Mutations in a minibinder against Oceanospirillum haloacid dehalogenase

Target, haloacid dehalogenase from Oceanospirillum: MSIKAVVFDLDDTLWDVSPVIIRAEKAHYQWLNQHAPKLTARFTERELRGYRMSLAHRHPELTHFVTRSRMRAMDECLRLSGYEAEEAAELTEQAFAVFWRFRNRVEPFPYAFEALEGLKRNYIIGALSNGNADVFQTPLAEWFDFAFSAEGLSVAKPDAGAFQAVLDHLKCTPQEILFVGDNPEHDIEGAYRMGMRTLWVQVKSSEKAPAFYDARINCLSQLHQAVTQLDR

Starting minibinder, 88 residues: MPKEGKMSREELRKEFREQFKEFLEDMKKFFKLETEEEVEEMKANGNDDKIEEYKKEQEKEYEEFEKRMKKNEKKYIEDFIELYERLQ

The two are predicted to dock like this:
């Protein structure tokens, strides 16, 4: 069976997400301090993160709606800080735009461009992410043919429905898809249960390997060769 | 979607008082979790001697936060009632 598509997880597979989120949260809170000082007088950055966690706990229906949950929490915190409804809504949108710009300002892991360039000649390239990065607004945009997110699908990896959306889009069998990701449970074991081929990326340390994977790499320079070997 | 919110304002106040209590419990757990994560980082970096002072500072920060929120409890509840009513 030949591979027709290579589908990627994003955060911690193609870039290190931690510094991206740290910079985005810092820019976001700095902007709020300048434009919504009543809010930052009442909530520290940590308290805003806690509010988002509490909101998710109180509203489990928002579990996969990372952006919607973030924006609802911000609107509520602004109202609690004395902003009227219309201004709170406007500040919410403006603050999110700042976070969003930095959220997509990723620094791809070494060799990411070369690896994707090598694959693009022979494979459809897609993304399936549980996070809210938009790959089309990152430096990697030109290599991707499609992208799905948990929020857009209303379902997250490792749920079969997330992977099924990829199958429905591509109109191919699971064995024709190589899923590439770093998370042992969400990416590798999830894709394996669907019958997809799996390539585990261990660029960052992990305490536990997945129970099964078809290939493993620890640098994206190894990706093209590993895909070629699986496609034999 | 609900066709209408038929809860009286008094019923809404009761509901949102319970949600406010849950919110404060969640925030207490969140502060504790973040404190524990930082303590593990401090151990990893050889800062064990600063851990107890750091914990006390975080407890004080939570207590000040809780006091501010409780002082504004009535406003918090009324703001959420207004939001709920607009969504009807």

All structures here are models, and every effect on binding is a computed estimate that no experiment has tested.

1. Problem: The starting design is the incumbent, the best so far. What does E34Q, in the binder's first helix, do to binding?

Solution: It is predicted to weaken binding greatly. E34 lies against target R46 and forms salt bridges with both R46 and R49, whereas the variant has no reliable modeled placement. Glutamine is nearly the same size but neutral, which suggests that the arginine pair needs a negative partner.

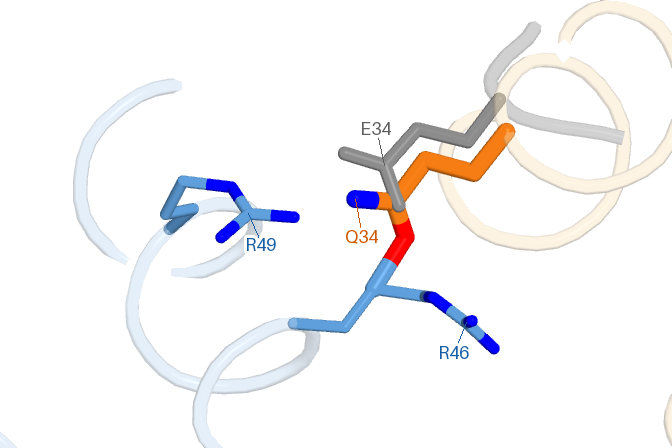
E34Q is shown near target R46 and R49, with the old side chain gray, the new one orange and target residues blue. Here and below, any dashes link polar atoms that lie close in one sampled model; some don't hold up in repeat predictions, and the text doesn't count them.

2. Problem: How does F23G+Y76K, with one mutation in each of the first two helices, compare with the incumbent?

Solution: The pair is computed to be highly unfavorable. Binder F23 rests on target Y51 and S54, and binder Y76 on target L80. Both rings disappear, glycine may also loosen the helix, and the variant cannot be placed with confidence. Neither mutation can be blamed separately.

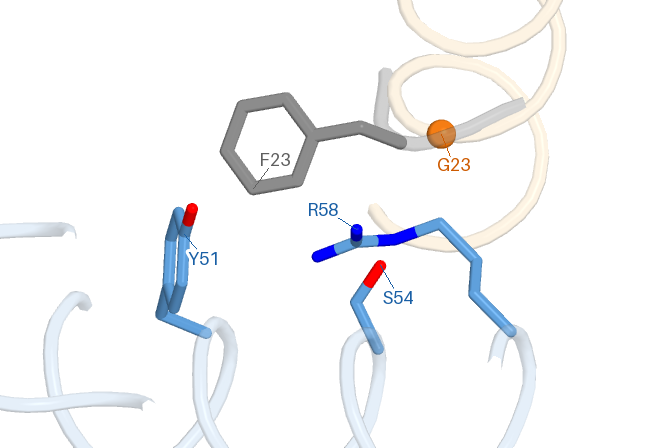
F23G is shown on the incumbent's pose, with target Y51, S54 and R58.

3. Problem: What happens with F23Q alone?

Solution: Predicted binding weakens sharply, and the binding geometry becomes uncertain. Glutamine suits a helix and retains some bulk, so the likely loss is the broad, nonpolar face that F23 presents to target Y51 and S54.

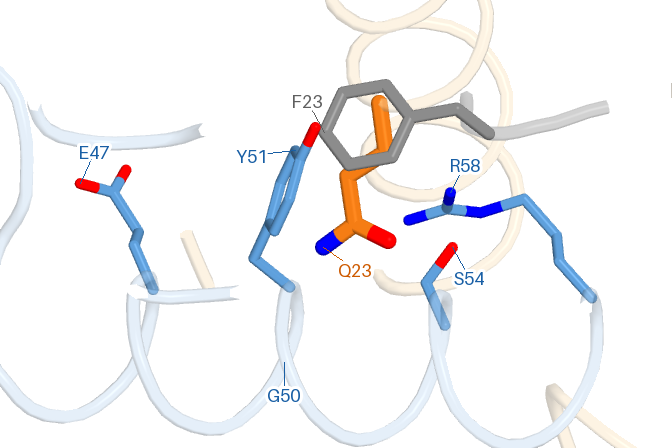
F23Q is shown with target E47, G50, Y51, S54 and R58.

4. Problem: What is the effect of E61D+R68F in the second helix?

Solution: This variant is computed to be very unfavorable, with no dependable docked structure. In the incumbent, E61 pairs with target R46, though it also sits near the like-charged target E47. Binder R68 forms a salt bridge with E47 and a hydrogen bond to the backbone of target R42. Aspartate shortens the reach of E61 and phenylalanine can make neither bond of R68, so either could be responsible.

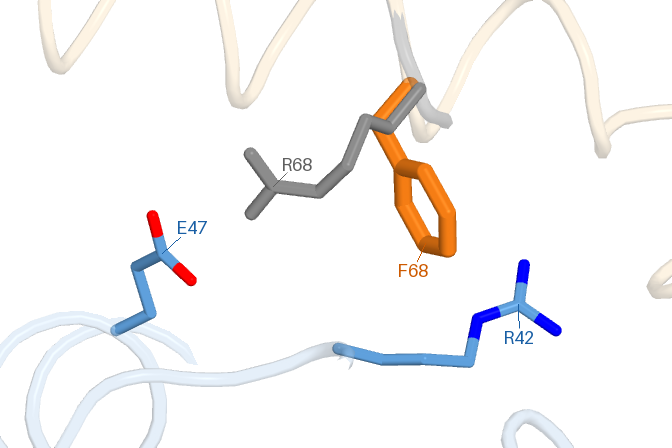
R68F is overlaid on the incumbent's pose beside target R42 and E47.

5. Problem: How does the binder respond to F30Y+F65Q, in the first and second helices respectively?

Solution: The pair is predicted to weaken binding. F30 covers target R46, R49, G50 and M53, while F65 touches target F43 and E47. The variant docks differently, putting Y30 against target E76, R79 and L80, and Q65 against target R58. Added polarity may make the original fit less attractive, but the two effects cannot be separated.

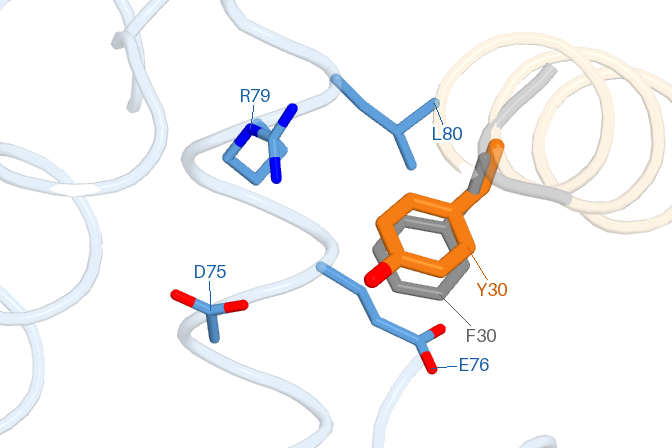
F30Y is shown with target D75, E76, R79 and L80, with the old binder laid onto the new pose.

6. Problem: What comes of shortening a first-helix acid with E22D?

Solution: Predicted binding is about the same. E22 leans on target R58, while D22 has no lasting contact. Elsewhere, binder T35 and Y76 gain hydrogen bonds to target R46 and R42 respectively, binder L83 reaches target E76, and binder M69 leaves target F43. The E22 contact seems dispensable, or its loss is offset. The mutation is not kept.

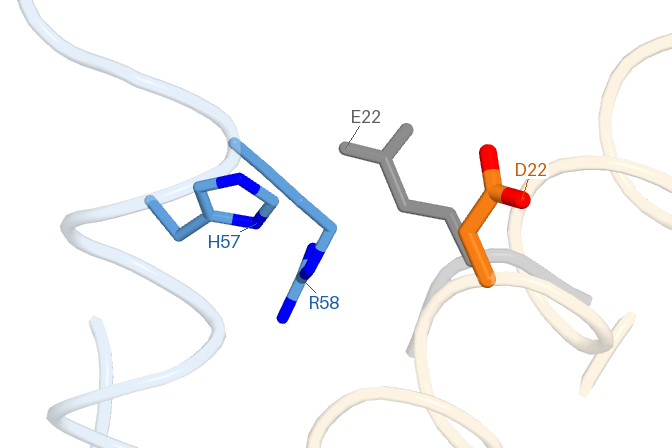
E22D is shown near target H57 and R58.

7. Problem: What does R68Y do on its own?

Solution: A large weakening of binding is predicted, and no trustworthy pose emerges. Tyrosine can donate a hydrogen bond, but it cannot replace the salt bridge to target E47, and its rigid ring may be poorly placed for the backbone of target R42. The site appears to want a long, positive side chain.

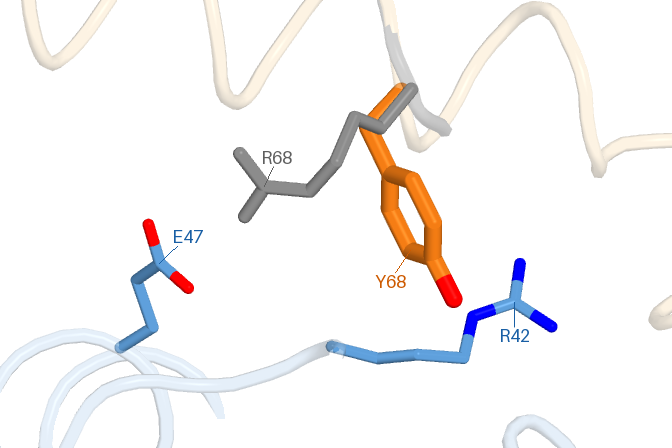
R68Y is superposed on the incumbent's pose near target R42 and E47.

8. Problem: How does L83F, late in the second helix, fare?

Solution: It is computed to be roughly neutral. L83 only grazes target R79, whereas F83 lies against target E76 and R79. The extra contact brings no clear gain, perhaps because these charged residues offer little nonpolar surface to bury. The incumbent stays.

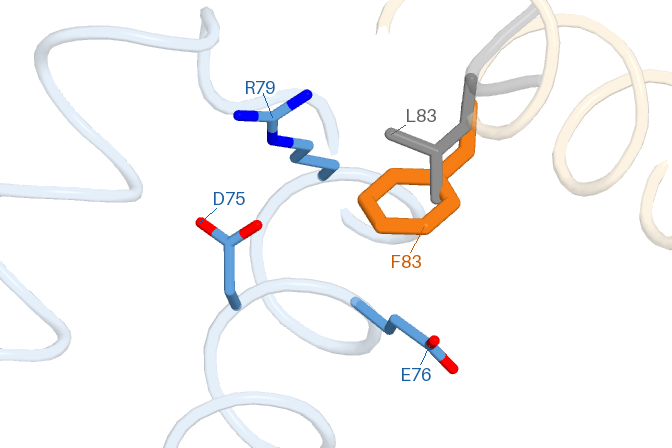
L83F is shown with target D75, E76 and R79, with the old binder laid onto the new pose.

9. Problem: What follows from F31Q in the first helix?

Solution: The mutation is computed to be strongly unfavorable. F31 sits against target R46 and E47, and with Q31 the model finds no convincing arrangement. Although both neighbors are charged, their side chains have hydrocarbon stems, which a flat ring probably covers better than an amide does.

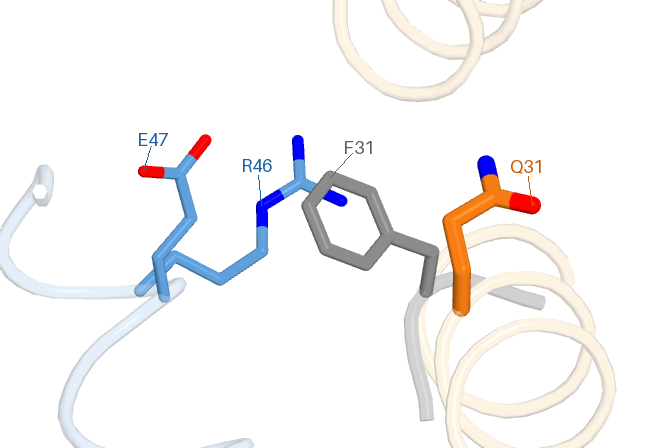
F31Q is placed on the incumbent's pose with target R46 and E47.

10. Problem: What does F65L+R68T do in the second helix?

Solution: Binding is predicted to become much weaker, and the pose is unresolved. Leucine offers target F43 and E47 less surface than F65 does, while threonine lacks the charge and length with which R68 reaches target E47 and R42. Since variant 7 shows that replacing R68 can suffice for such a drop, the cost of F65L remains unknown.

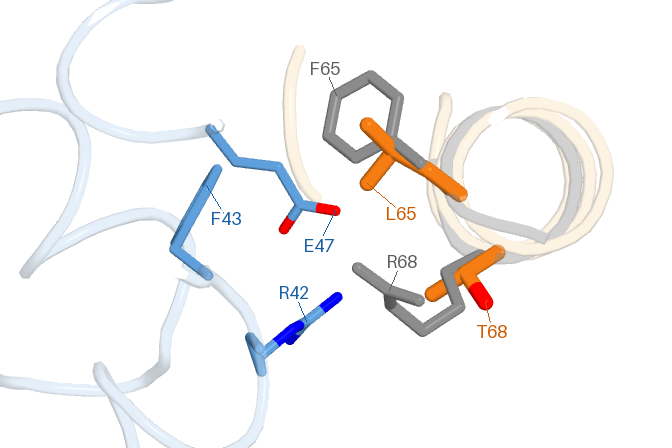
F65L+R68T is overlaid on the incumbent's pose with target R42, F43 and E47.

11. Problem: How does E34D+Y76W compare with the incumbent?

Solution: The pair is predicted to strengthen binding and becomes the incumbent. D34 keeps both salt bridges to target R46 and R49, consistent with charge mattering more than length here. Binder Y76 touches target L80, but W76 settles against target R42 and F43. Binder D79 also gains a salt bridge to R42, while binder M69 loses F43. The larger ring may suit this patch, although neither mutation can take sole credit.

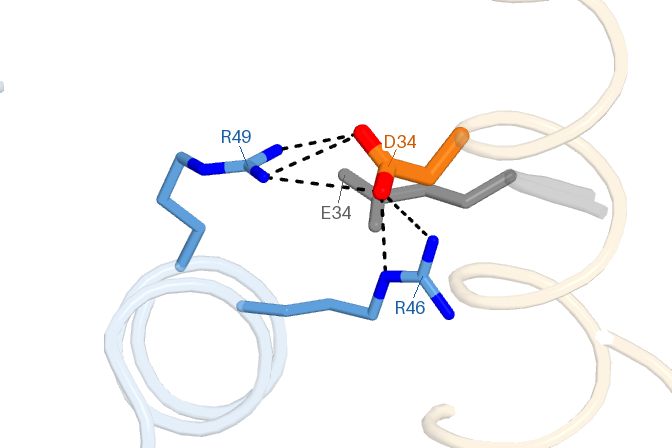
E34D is shown with target R46 and R49.

12. Problem: What is the effect of adding Q19M in the first helix?

Solution: It is computed to be favorable and is carried forward. Neither Q19 nor M19 holds a persistent target contact in this comparison. Elsewhere, binder F80 gains contact with target Y51 and binder E22 loses contact with target H57. Methionine might subtly adjust how the helices sit, but the contacts give no direct explanation.

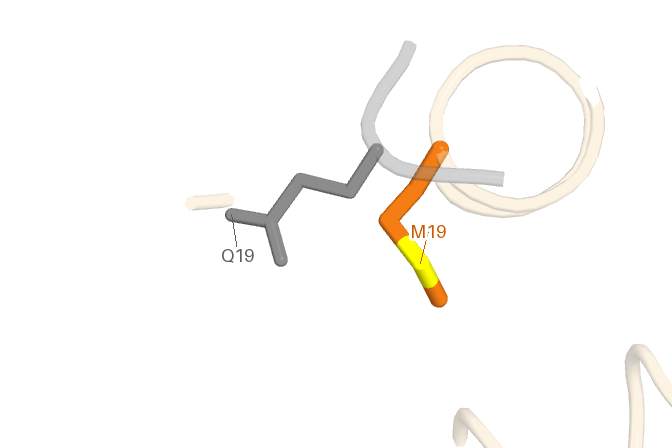
Q19M is shown, with no target residue close enough to draw.

13. Problem: What happens when the binder takes W76F?

Solution: Weaker binding is predicted, so W76 stays. Tryptophan spans target R42 and F43, whereas phenylalanine only brushes R42, and binder F80 also loses target Y51. An aromatic ring alone seems insufficient: the larger indole probably supplies the reach to cover both residues.

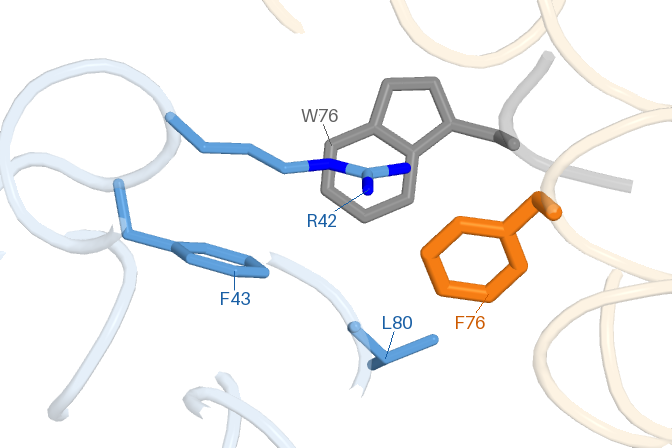
W76F is shown with target R42, F43 and L80.

14. Problem: How does the nonpolar substitution F31L fare?

Solution: It is computed to be very unfavorable. L31 touches target R46 just as F31 does, though binder F80 loses target Y51. The contacts hardly explain so large an effect. Together with F31Q, the result suggests that position 31 depends on the size and flat shape of phenylalanine as well as its nonpolar character.

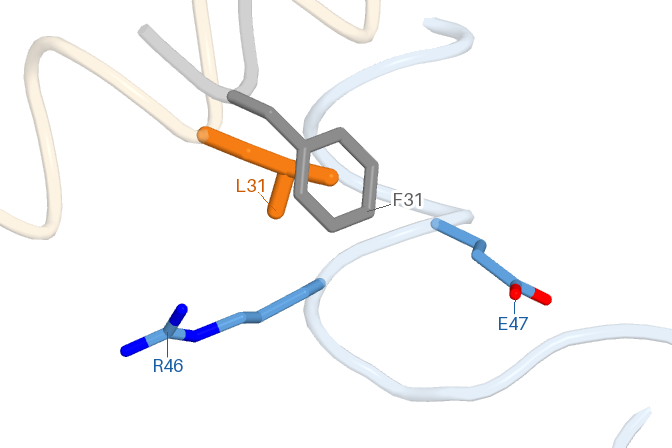
F31L is shown beside target R46 and E47.

15. Problem: What does F30E do next to the target's arginines?

Solution: The mutation is predicted to weaken binding severely. E30 forms a salt bridge with target R49 and still touches target M53, but gives up the contacts of F30 with target R46 and G50. Binder M19 gains target R58, and binder D26 loses its packing against target H57. Glycine leaves an open patch on the target helix, and an ion pair apparently cannot replace the ring that covers it.

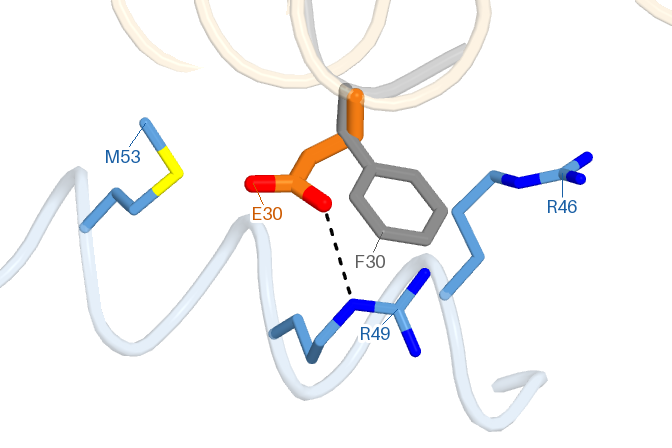
F30E is shown with target R46, R49 and M53, with the old binder laid onto the new pose.

16. Problem: What is the effect of D26G in the first helix?

Solution: This change is computed to be highly unfavorable. D26 nestles against target S54 and H57 and hydrogen bonds to both, while G26 makes no stable contact. Binder F23 also loses S54, and binder F80 loses target Y51. Removing a polar anchor probably loosens the neighboring packing, and glycine's flexibility may add to the cost.

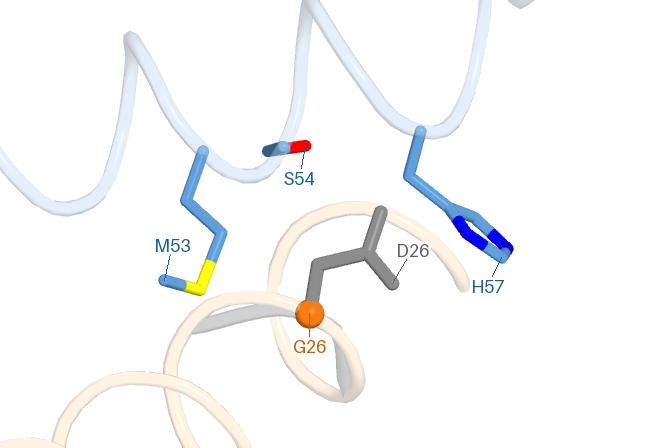
D26G is shown with target M53, S54 and H57.

17. Problem: How does Y84W, in the binder's second helix, compare?

Solution: Predicted binding hardly changes, and the mutation is not kept. Y84 hydrogen bonds to target R58, whereas W84 has no consistent target contact. That bond appears to contribute little.

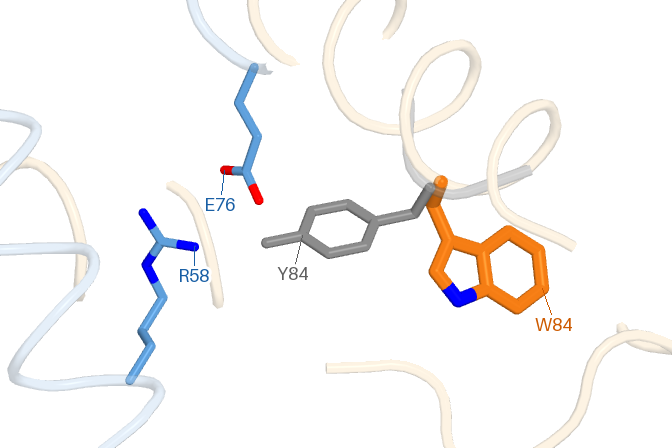
Y84W is shown near target R58 and E76.

18. Problem: What does E41Y do in the first helix?

Solution: It is predicted to strengthen binding and joins the incumbent. Neither E41 nor Y41 touches the target consistently, so the contacts leave the gain unexplained. Removing a charge or changing the binder's internal packing could contribute, but both ideas are conjecture.

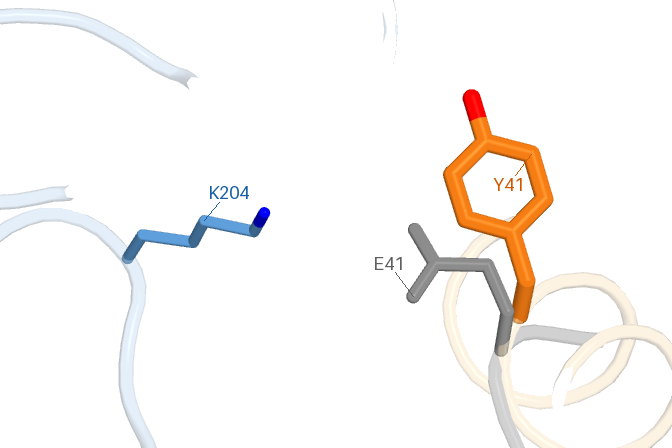
E41Y is shown with target K204.

The best design overall carries Q19M+E34D+E41Y+Y76W. It has a confidently modeled interface and is predicted to bind far more strongly than the starting design.

Final sequence: MPKEGKMSREELRKEFREMFKEFLEDMKKFFKLDTEEEVEYMKANGNDDKIEEYKKEQEKEYEEFEKRMKKNEKKWIEDFIELYERLQ

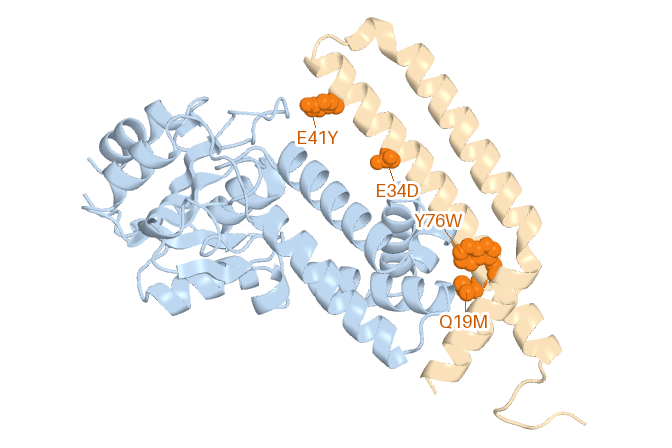
The final complex is shown with the target pale blue, the binder pale orange and the side chains that differ from the start as orange spheres.

The predictions favor a binder that covers the target helix from R42 to R58 with aromatic rings and well-placed polar groups. On the binder's first helix, they favor phenylalanine at 23 against target Y51 and S54, at 30 over target G50 and its neighbors, and at 31 against target R46. Binder position 26 suits an aspartate that hydrogen bonds to target S54 and H57, and position 34 an acid that pairs with target R46 and R49.

On the second helix, the models favor R68 opposite target E47 and W76 across target R42 and F43. Binder E61 and F65 also remain in contact, with target R46 and E47 respectively, although neither is varied alone. Binder M19, which reaches target R58 in the final model, and Y41 are favored for unclear reasons, while positions 22, 83 and 84 tolerate the substitutions tried.

The predictions argue against shrinking the key rings or making them polar, removing the charge at binder position 34 or 68, and putting glycine at 26. A new salt bridge or a wider contact does not by itself improve predicted binding, especially when it costs the aromatic cover over the target helix.